# Shaping an antibody against a JAB1/MPN/MOV34 protein

The target is a JAB1/MPN/MOV34 metalloenzyme domain-containing protein from Sphingomonadales.

Target sequence (residues unprefixed below): MWVMEIEVTSAVLKRLRSEAERAAPEECCGILLGGGNSIADALPAANVAQDPRRHFEVDPQTLVDAHRAARAGGPEVAGYYHSHPMGPAFPSATDRAMASGDGRIWAIIGKDDVTFWRDGEEGFLRLSCRLRER

Starting antibody Fv (heavy chain H: and light chain L:, each numbered sequentially): VH: QVQLVQSGGGLVKPGGSLRLSCAASGFTLSNAQMSWIRQAPGKGLEWVSDIFQDGSIIEYADFVKGRLTISRDNVKNSMYLHMNSLRVEDTAVYYCARIAGRRFVWGQGTLVTVSA VL: EIVMTQSPGTLSLSPGETATLSCRASQMLEDYPLAWYQQRRGQAPRLLIYGDTKRATDTPDRFRGSGSGTDFILTISRLEPEDFAVYYCQYEADFRMTFGQGTKLEIK

Predicted complex (target, then binder):
């Protein structure tokens, strides 16, 4: 059973917004790091999609390295993030088709907000977000 | 068990109004993307409207032109299609559906007949 | 606006044969995933394929989606009696859905 609330630091939210602004009009993307139901860091990755203005693809080497680091005792891979520079912070049809239902967290940075979703077997589930200073 | 049970159809004269109901069980309707899709007799599927999680995005097909309005009642775990200024060409079976990436759940369909 | 055109309009085959159903987009769909639906007589539609090629839950493996760009194919191998139905392609862009006009797969 998936928890419907996550805890996110203000530093992570600031990082996500900064990365989205830097990359616009292209989508930024990266990896969410944390443990349990907490996101404590974000690891930017190159967007290697063929058309990064409309899609994202996390650089495979960055993803592999993050999983290796987690197995070696580092922070766990909690999920992924990407931006919608020209749209709302909601999963697109492409996002919904690409999701594997693996229970990981997706953060989506839209023009005016950042939202968090659980990639569940029955689709994306909106997560409420508790902000933690520090 | 996930189900969508529809009601509220019927016969109405042009210019009239109806409200179609779609009651959900087995899931919380406001946490899902929901659609109305219609099918005129002997014709293909036609998308009518979507309401996204928490009602944050609502979209309508161009032919709707403000005549049909989607809404949701979280207490009753139900969504509605409010139909006004109905025309003969609105005659169709109307389906509600939960949109998910790997599995859609469809209601049984509700016939709306618009005739003089 | 992207128009989806399905062909043929009607396809007549026997059980055991292979059906090939085509869906052509008026513009490239590189960034918009395509879905396929089945509708048996008197029933609500059912999702078969999403994301161009991925089978929905409970979709038999004899159903295969393929194609890209403007040309998409649904292949149904070893047709069973229950496969004779109407098939629709569908895409979603900007939170709005569009269906093709349908292909009727009929027996013989």
């Amino acid at each position: 059973m998936w928890v419907m609330e996550i805890e996110v630091t203000s530093a992570v939210l600031k990082r996500l917004r900064s990365e989205a602004e830097r990359a616009a009009p292209e989508e930024c993307c990266g990896i969410l790091l944390g443990g349990g139901n907490s996101i404590a860091d974000a690891l930017p990755a190159a967007n290697v999609a063929q058309d990064p203005r409309r899609h994202f693809e996390v650089d495979p080497q960055t993803l592999v390295d993050a999983h290796r680091a987690a197995r070696a005792g580092g922070p766990e891979v909690a999920g992924y993030y990407h931006s919608h520079p020209m749209g709302p912070a909601f999963p697109s049809a492409t996002d919904r088709a690409m999701a594997s239902g693996d229970g990981r967290i997706w953060a989506i940075i839209g023009k005016d907000d950042v939202t968090f979703w659980r990639d569940g077997e029955e689709g994306f589930l909106r997560l409420s977000c508790r902000l933690r200073e520090r | 068990q996930v189900q969508l049970v529809q009601s509220g159809g019927g016969l109405v004269k042009p210019g009239g109004s109806l409200r179609l109901s779609c009651a959900a069980s087995g899931f919380t309707l406001s946490n899902a993307q929901m659609s109305w899709i219609r099918q005129a007799p002997g014709k293909g599927l036609e998308w009518v409207s979507d309401i996204f999680q928490d009602g944050s995005i609502i979209e309508y097909a161009d032919f709707v032109k403000g005549r049909l309005t989607i809404s949701r009642d979280n207490v009753k775990n139900s969504m509605y299609l409010h139909m006004n200024s109905l025309r003969v060409e609105d005659t169709a079976v109307y389906y509600c559906a939960r949109i998910a990436g790997r599995r859609f759940v469809w209601g049984q369909g509700t016939l709306v007949t618009v005739s003089a | 606006e992207i128009v989806m055109t399905q062909s043929p309009g009607t396809l007549s085959l026997s059980p055991g044969e292979t059906a090939t159903l085509s869906c052509r987009a008026s513009q490239m769909l590189e960034d918009y995933p395509l879905a396929w639906y089945q509708q048996r007589r008197g029933q609500a539609p059912r999702l078969l394929i999403y994301g161009d090629t991925k089978r929905a839950t409970d979709t038999p493996d004899r159903f295969r989606g393929s194609g890209s760009g403007t040309d998409f194919i649904l292949t149904i191998s070893r047709l069973e009696p229950e496969d004779f139905a109407v098939y629709y392609c569908q895409y979603e862009a900007d939170f709005r859905m569009t269906f093709g006009q349908g292909t009727k797969l009929e027996i013989k």

All structures and binding outcomes here are computational predictions, and none has been measured.

## The light-chain loops and CDR-H3

Q: With the starting design as the reference, what does L:Y32Q do in CDR-L1?

A: It is predicted to diminish binding and is dropped. L:Tyr32 only grazes Arg54 and Thr94, yet with glutamine the model cannot place the antibody reliably. The position may prefer a more hydrophobic side chain.

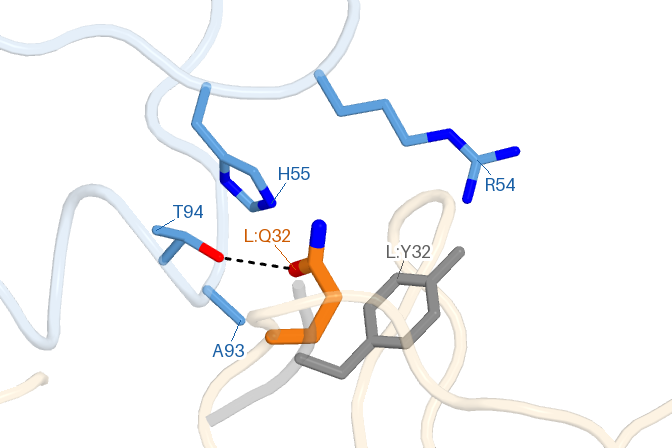
L:Y32Q near Arg54, His55 and Thr94, with the old side chain gray, the new one orange and target residues blue. In every panel, a dashed line is a polar contact in that particular model; the text goes by what most predictions agree on, which may be fewer bonds.

Q: How does H:R102K fare in CDR-H3?

A: Predicted binding is about unchanged, so the reference stays. H:Arg102 hydrogen-bonds to the backbone of Ser100 and Glu121, which lysine merely brushes. Those bonds seem dispensable, at least while the positive charge remains.

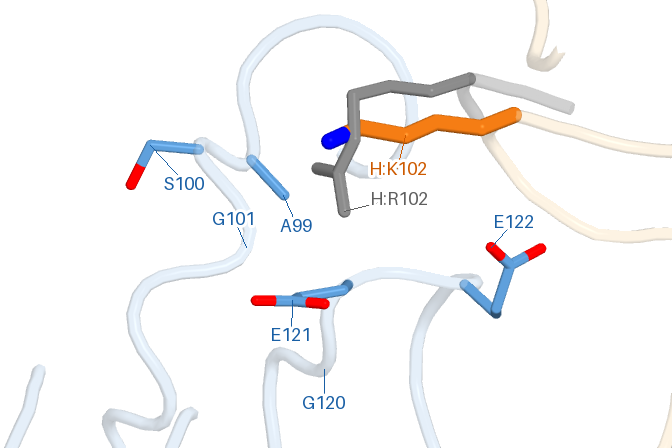
H:R102K near Ser100, Glu121 and Glu122.

Q: What follows from L:F95Y in CDR-L3?

A: This variant is more likely to bind, by the model, and becomes the reference. Tyrosine keeps the ring's packing against Pro88 and Phe90, reaches Ser92 and hydrogen-bonds to the Phe90 backbone. The added hydroxyl probably supplies a polar anchor without sacrificing hydrophobic contact.

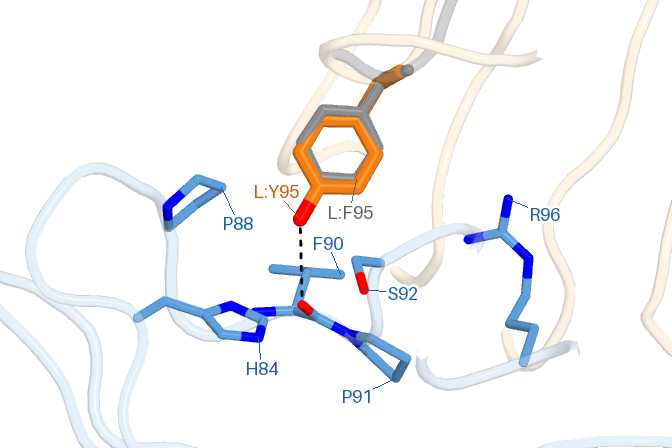
L:F95Y near Pro88, Phe90 and Ser92.

Q: What about H:R102Y+H:R103Y?

A: The pair is predicted to destabilize the complex severely and is discarded. In the reference, H:Arg102 bonds to the Ala99 backbone and H:Arg103 forms a salt bridge with Glu122. The variant has no dependable pose. Removing two positive charges beside an acidic loop is a plausible cause, though neither change is isolated.

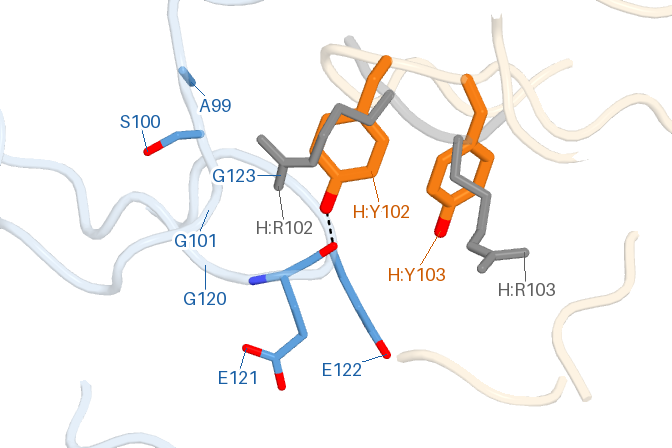
H:R102Y+H:R103Y near Ala99, Glu121 and Glu122.

Q: How does the complex respond to H:A100G in CDR-H3?

A: The change is predicted to boost binding and joins the reference. H:Ala100 has no stable contact, while glycine lightly touches Glu122 and Gly123, and H:Gln53 gains a hydrogen bond to the Phe124 backbone. Losing the methyl group may let the heavy chain settle closer.

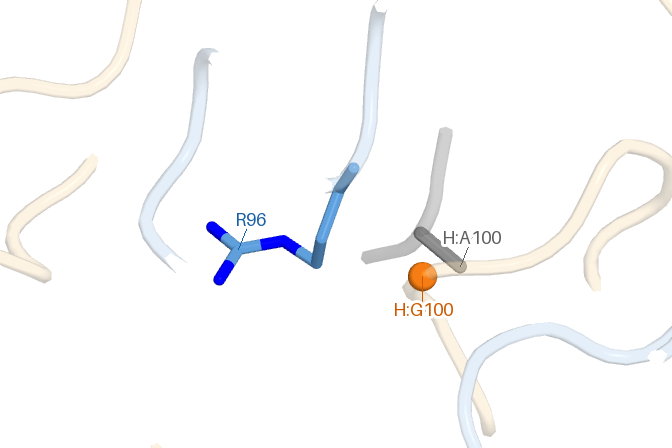
H:A100G near Arg96.

## Around the Ala93–Met98 helix and the Phe90 loop

Q: What happens with H:N31W+L:K54W, in CDR-H1 and CDR-L2?

A: By the model, the variant is much less likely to bind, and it is set aside. H:Trp31 lies against Trp2 and Met4, whereas asparagine skimmed Phe124 and Leu125. L:Trp54 loses lysine's hydrogen bond to the Ala97 backbone, and L:Tyr95 leaves Ser92. The new packing apparently cannot offset these losses, but either tryptophan could be responsible.

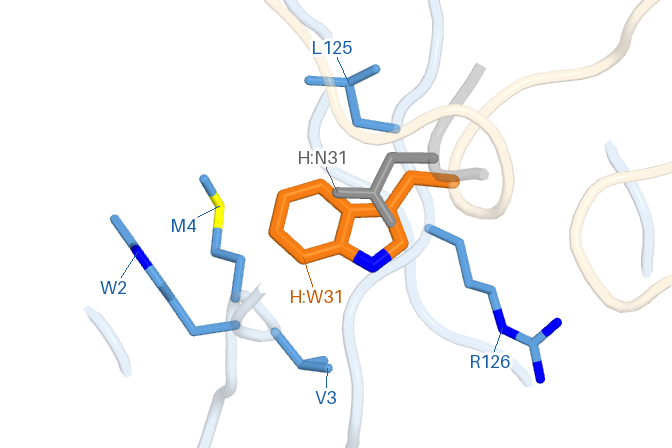
H:N31W near Trp2, Met4 and Leu125.

Q: What does L:Y32L do?

A: It leaves predicted binding about level and is not adopted. Neither residue holds a lasting target contact here, and L:Asp31 loses its salt bridge with Arg54 at no evident cost. Tolerating leucine but not glutamine fits a hydrophobic preference.

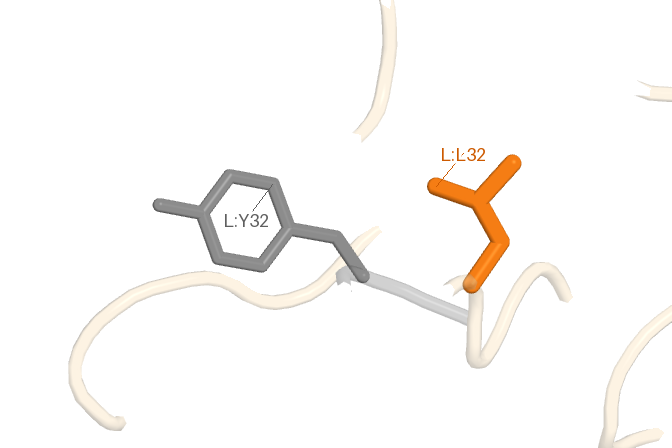
L:Y32L, with the old binder laid onto the new pose and no target residue close enough to draw.

Q: What comes of H:Q33R+H:F52N+L:E30Y+L:Y95F?

A: Together they are predicted to diminish binding sharply, and all are dropped. No trustworthy pose emerges. In the reference, H:Gln33 hydrogen-bonds to Arg96, H:Phe52 rests on Phe90, L:Tyr95 bonds to the Phe90 backbone, and L:Glu30 has no regular partner. Arginine could repel Arg96, asparagine offers less hydrophobic surface, and phenylalanine undoes an earlier gain, so several causes are possible.

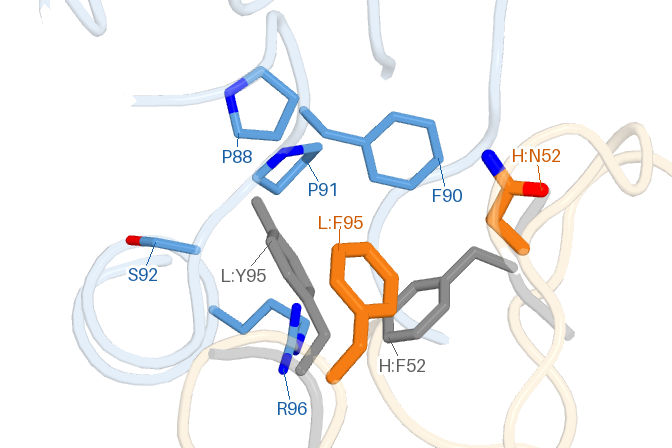
L:Y95F and H:F52N near Pro88, Phe90 and Arg96, with the variant laid onto the earlier design's pose.

Q: How does L:P33A fare in CDR-L1?

A: The model finds it about as likely to bind as the reference, which stands. Proline packs against Ala93, Thr94 and Ala97, while alanine just grazes Ala93. L:Asp31 loses its Arg54 salt bridge, but L:Tyr32 now meets Thr94 and Met98, perhaps compensating.

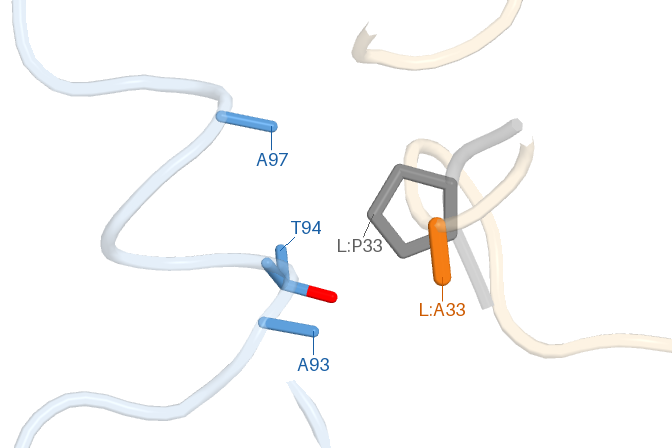
L:P33A near Ala93, Thr94 and Ala97.

Q: What is the effect of H:S56I+H:I57Y+H:R102K+L:Y32L?

A: The combination is predicted to stabilize the complex and becomes the reference. In CDR-H2, H:Ile56 gives up serine's Phe90 contact, while H:Tyr57 covers Pro88 and Phe90 as isoleucine did. H:Lys102 loses arginine's bond to the Ser100 backbone, and L:Leu32 brushes His55 and Thr94.

Elsewhere, H:Asp54 meets Phe90, H:Ile99 meets Arg96, and L:Tyr95 hydrogen-bonds to His84, while H:Gln53 loses its Phe124 bond. H:R102K and L:Y32L were each neutral alone, which hints at the CDR-H2 changes without isolating them.

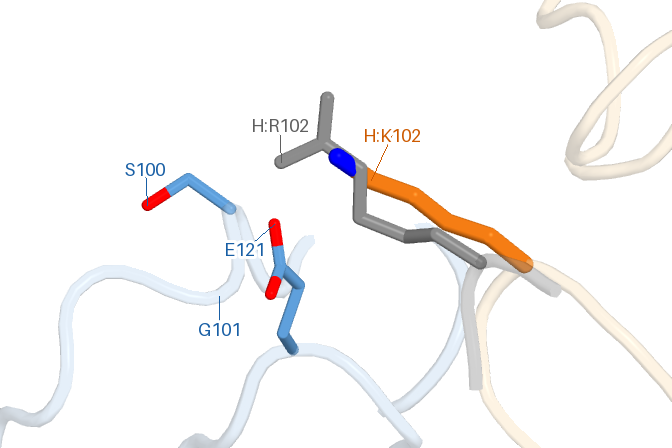
H:R102K near Ser100, Gly101 and Glu121.

## Light-chain acids and neighboring loops

Q: What does L:E30D do in CDR-L1?

A: Predicted stability hardly moves, and the change is not kept. Unlike glutamate, which has no consistent contact, aspartate packs against Arg54 and forms a salt bridge with it. L:Pro33 meanwhile loses Thr94 and Ala97, so gain and loss may cancel.

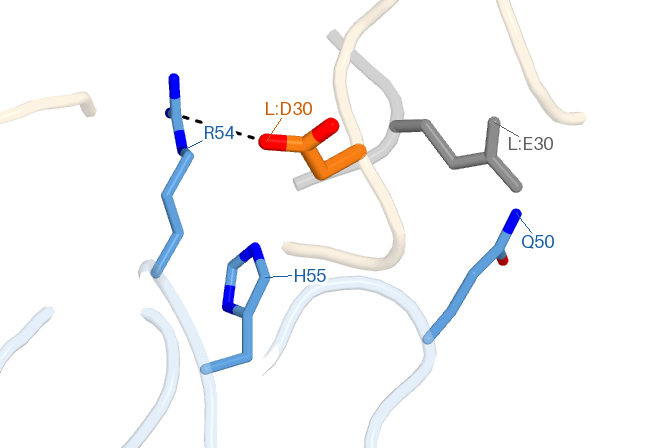
L:E30D near Gln50, Arg54 and His55.

Q: And L:E92Y in CDR-L3?

A: This change is predicted to destabilize the complex greatly and is rejected. L:Glu92 sits against Ala93 and forms a salt bridge with Arg96, whereas tyrosine yields no reliable pose. The lost charge pair is the likely cause, though the ring's bulk may contribute.

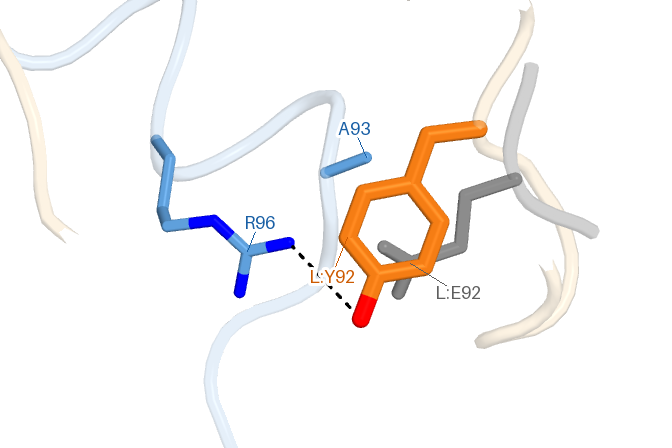
L:E92Y near Ala93 and Arg96.

Q: What results from H:A32Y+L:P33A?

A: The pair is predicted to boost binding and is carried into the reference. H:Tyr32 in CDR-H1 packs against Leu125, where alanine had no firm contact. L:Ala33 keeps only a light touch on Ala93 and Thr94, but L:Leu32 settles on Thr94 and L:Glu92 gains a hydrogen bond to the Ala93 backbone. L:P33A was neutral in an earlier background, so the tyrosine may contribute more, although it is not tested alone.

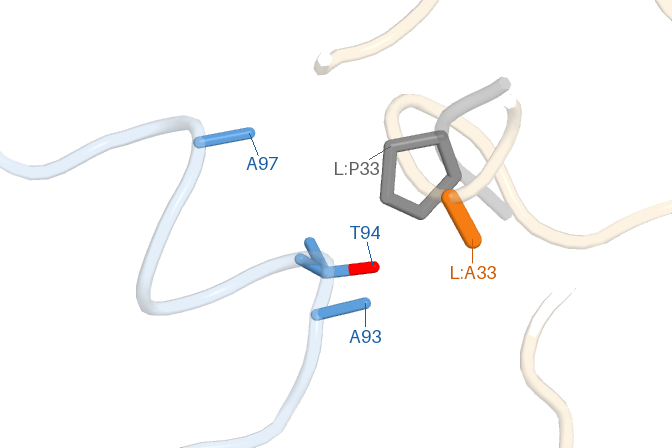
L:P33A near Ala93, Thr94 and Ala97.

## The Trp117–Arg126 region and the helix face

Q: How does H:Q53W+L:G51R fare, in CDR-H2 and CDR-L2?

A: It is far less likely to bind, by the model, so the reference stays. H:Trp53 extends glutamine's Trp117 contact to Phe90, Pro91 and Arg126. L:Arg51 packs against Ala97, which glycine only skimmed, and bonds to the Ala97 and Ala99 backbone. However, L:Asp31 and L:Leu32 lose Thr94, and L:Tyr50 loses Ala97. One or both large side chains may push the light chain out of position despite adding contacts.

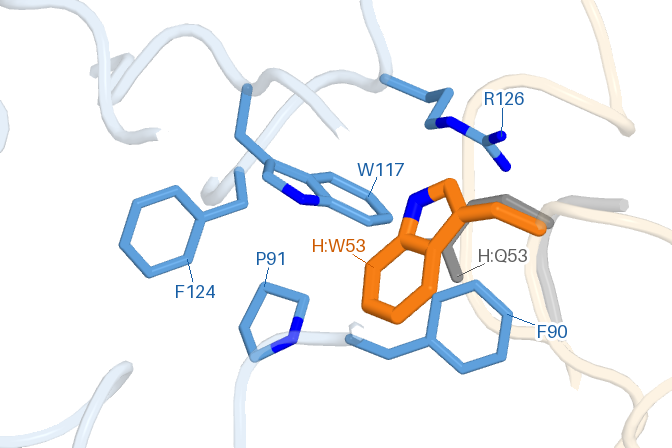
H:Q53W near Phe90, Pro91, Trp117 and Arg126.

Q: What does H:G101S do in CDR-H3?

A: It is predicted to leave binding much the same and is not retained. Serine rests against Arg96, whereas glycine lightly touches Glu122 and Gly123. A small side chain seems to fit without adding much.

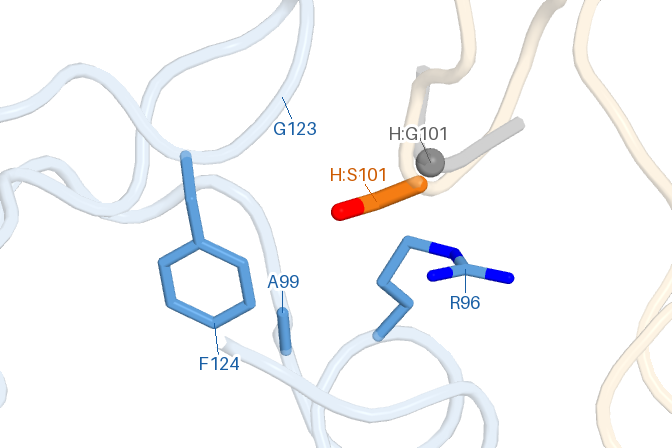
H:G101S near Arg96, Gly123 and Phe124.

Q: What about H:N31D+L:E30D?

A: The model sees little difference in binding, and the reference holds. H:Asp31, like asparagine, only skims Phe124, Leu125 and Arg126. L:Asp30 keeps glutamate's packing against Arg54 and His55 and adds an Arg54 salt bridge, which again brings no evident benefit.

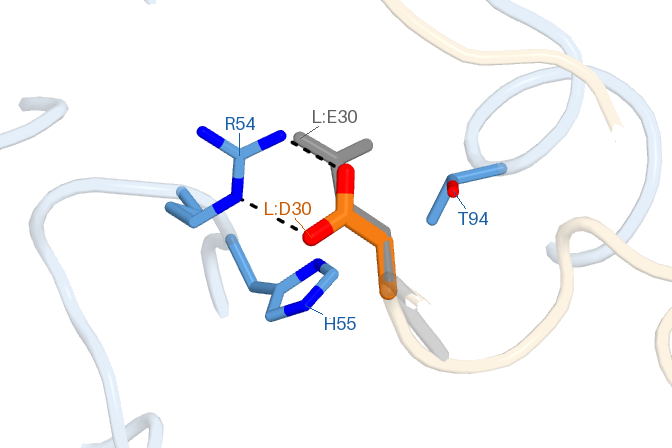
L:E30D near Arg54, His55 and Thr94.

Q: What follows from H:F52L+L:D31N?

A: Predicted stability is about the same, and neither change is kept. H:Leu52 preserves the Phe90 packing, and L:Asn31 retains the backbone hydrogen bond to Thr94 while adding one to His55. H:Tyr32 gains a bond to the Glu122 backbone. These gains may be offset as H:Tyr57 leaves Phe90 and the L:Glu92–Ala93 and L:Tyr95–His84 hydrogen bonds disappear.

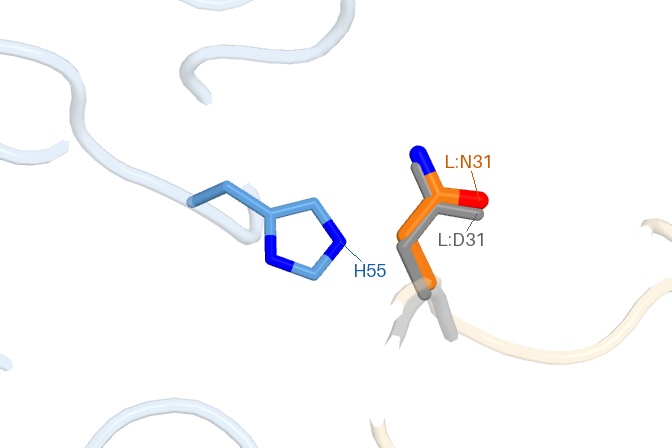
L:D31N near His55.

## The whole interface

The best design carries H:A32Y+H:S56I+H:I57Y+H:A100G+H:R102K+L:Y32L+L:P33A+L:F95Y. By the model, it is far more likely to bind than the starting antibody, and its interface is confidently predicted.

Final sequence: VH: QVQLVQSGGGLVKPGGSLRLSCAASGFTLSNYQMSWIRQAPGKGLEWVSDIFQDGIYIEYADFVKGRLTISRDNVKNSMYLHMNSLRVEDTAVYYCARIGGKRFVWGQGTLVTVSA VL: EIVMTQSPGTLSLSPGETATLSCRASQMLEDLALAWYQQRRGQAPRLLIYGDTKRATDTPDRFRGSGSGTDFILTISRLEPEDFAVYYCQYEADYRMTFGQGTKLEIK

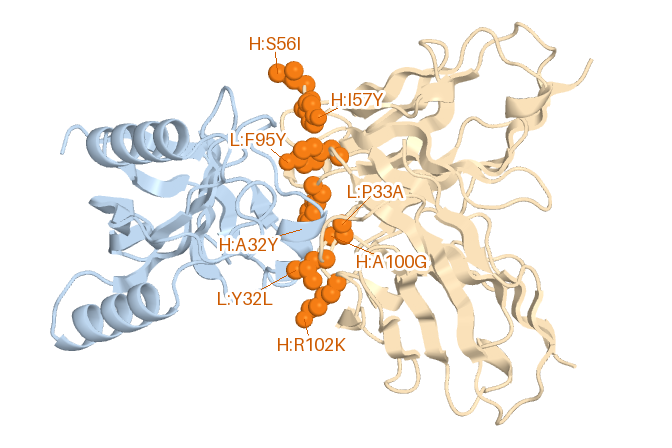
The final complex, with the target pale blue, the binder pale orange and side chains that differ from the start as orange spheres.

The predictions favor an acid facing Arg96, supplied by L:Glu92, with H:Gln33 adding a hydrogen bond. Opposite Glu122 they favor the positive charges of H:Arg98 and H:Arg103, though neither is tested alone.

Around Pro88 and Phe90, they favor hydrophobic cover from H:Phe52, H:Tyr57 and L:Tyr95, whose hydroxyl makes it preferable to phenylalanine. They also favor glycine at H:100, a hydrophobic residue at L:32 and, less certainly, an aromatic ring at H:32 against Leu125. Salt bridges to Arg54 appear optional.

The predictions argue against replacing L:Glu92 with tyrosine, putting glutamine at L:32 or swapping both H:Arg102 and H:Arg103 for tyrosines. They also suggest caution with added bulk at H:31, H:53, L:51 and L:54, where paired changes create new contacts but disturb the light chain's existing ones.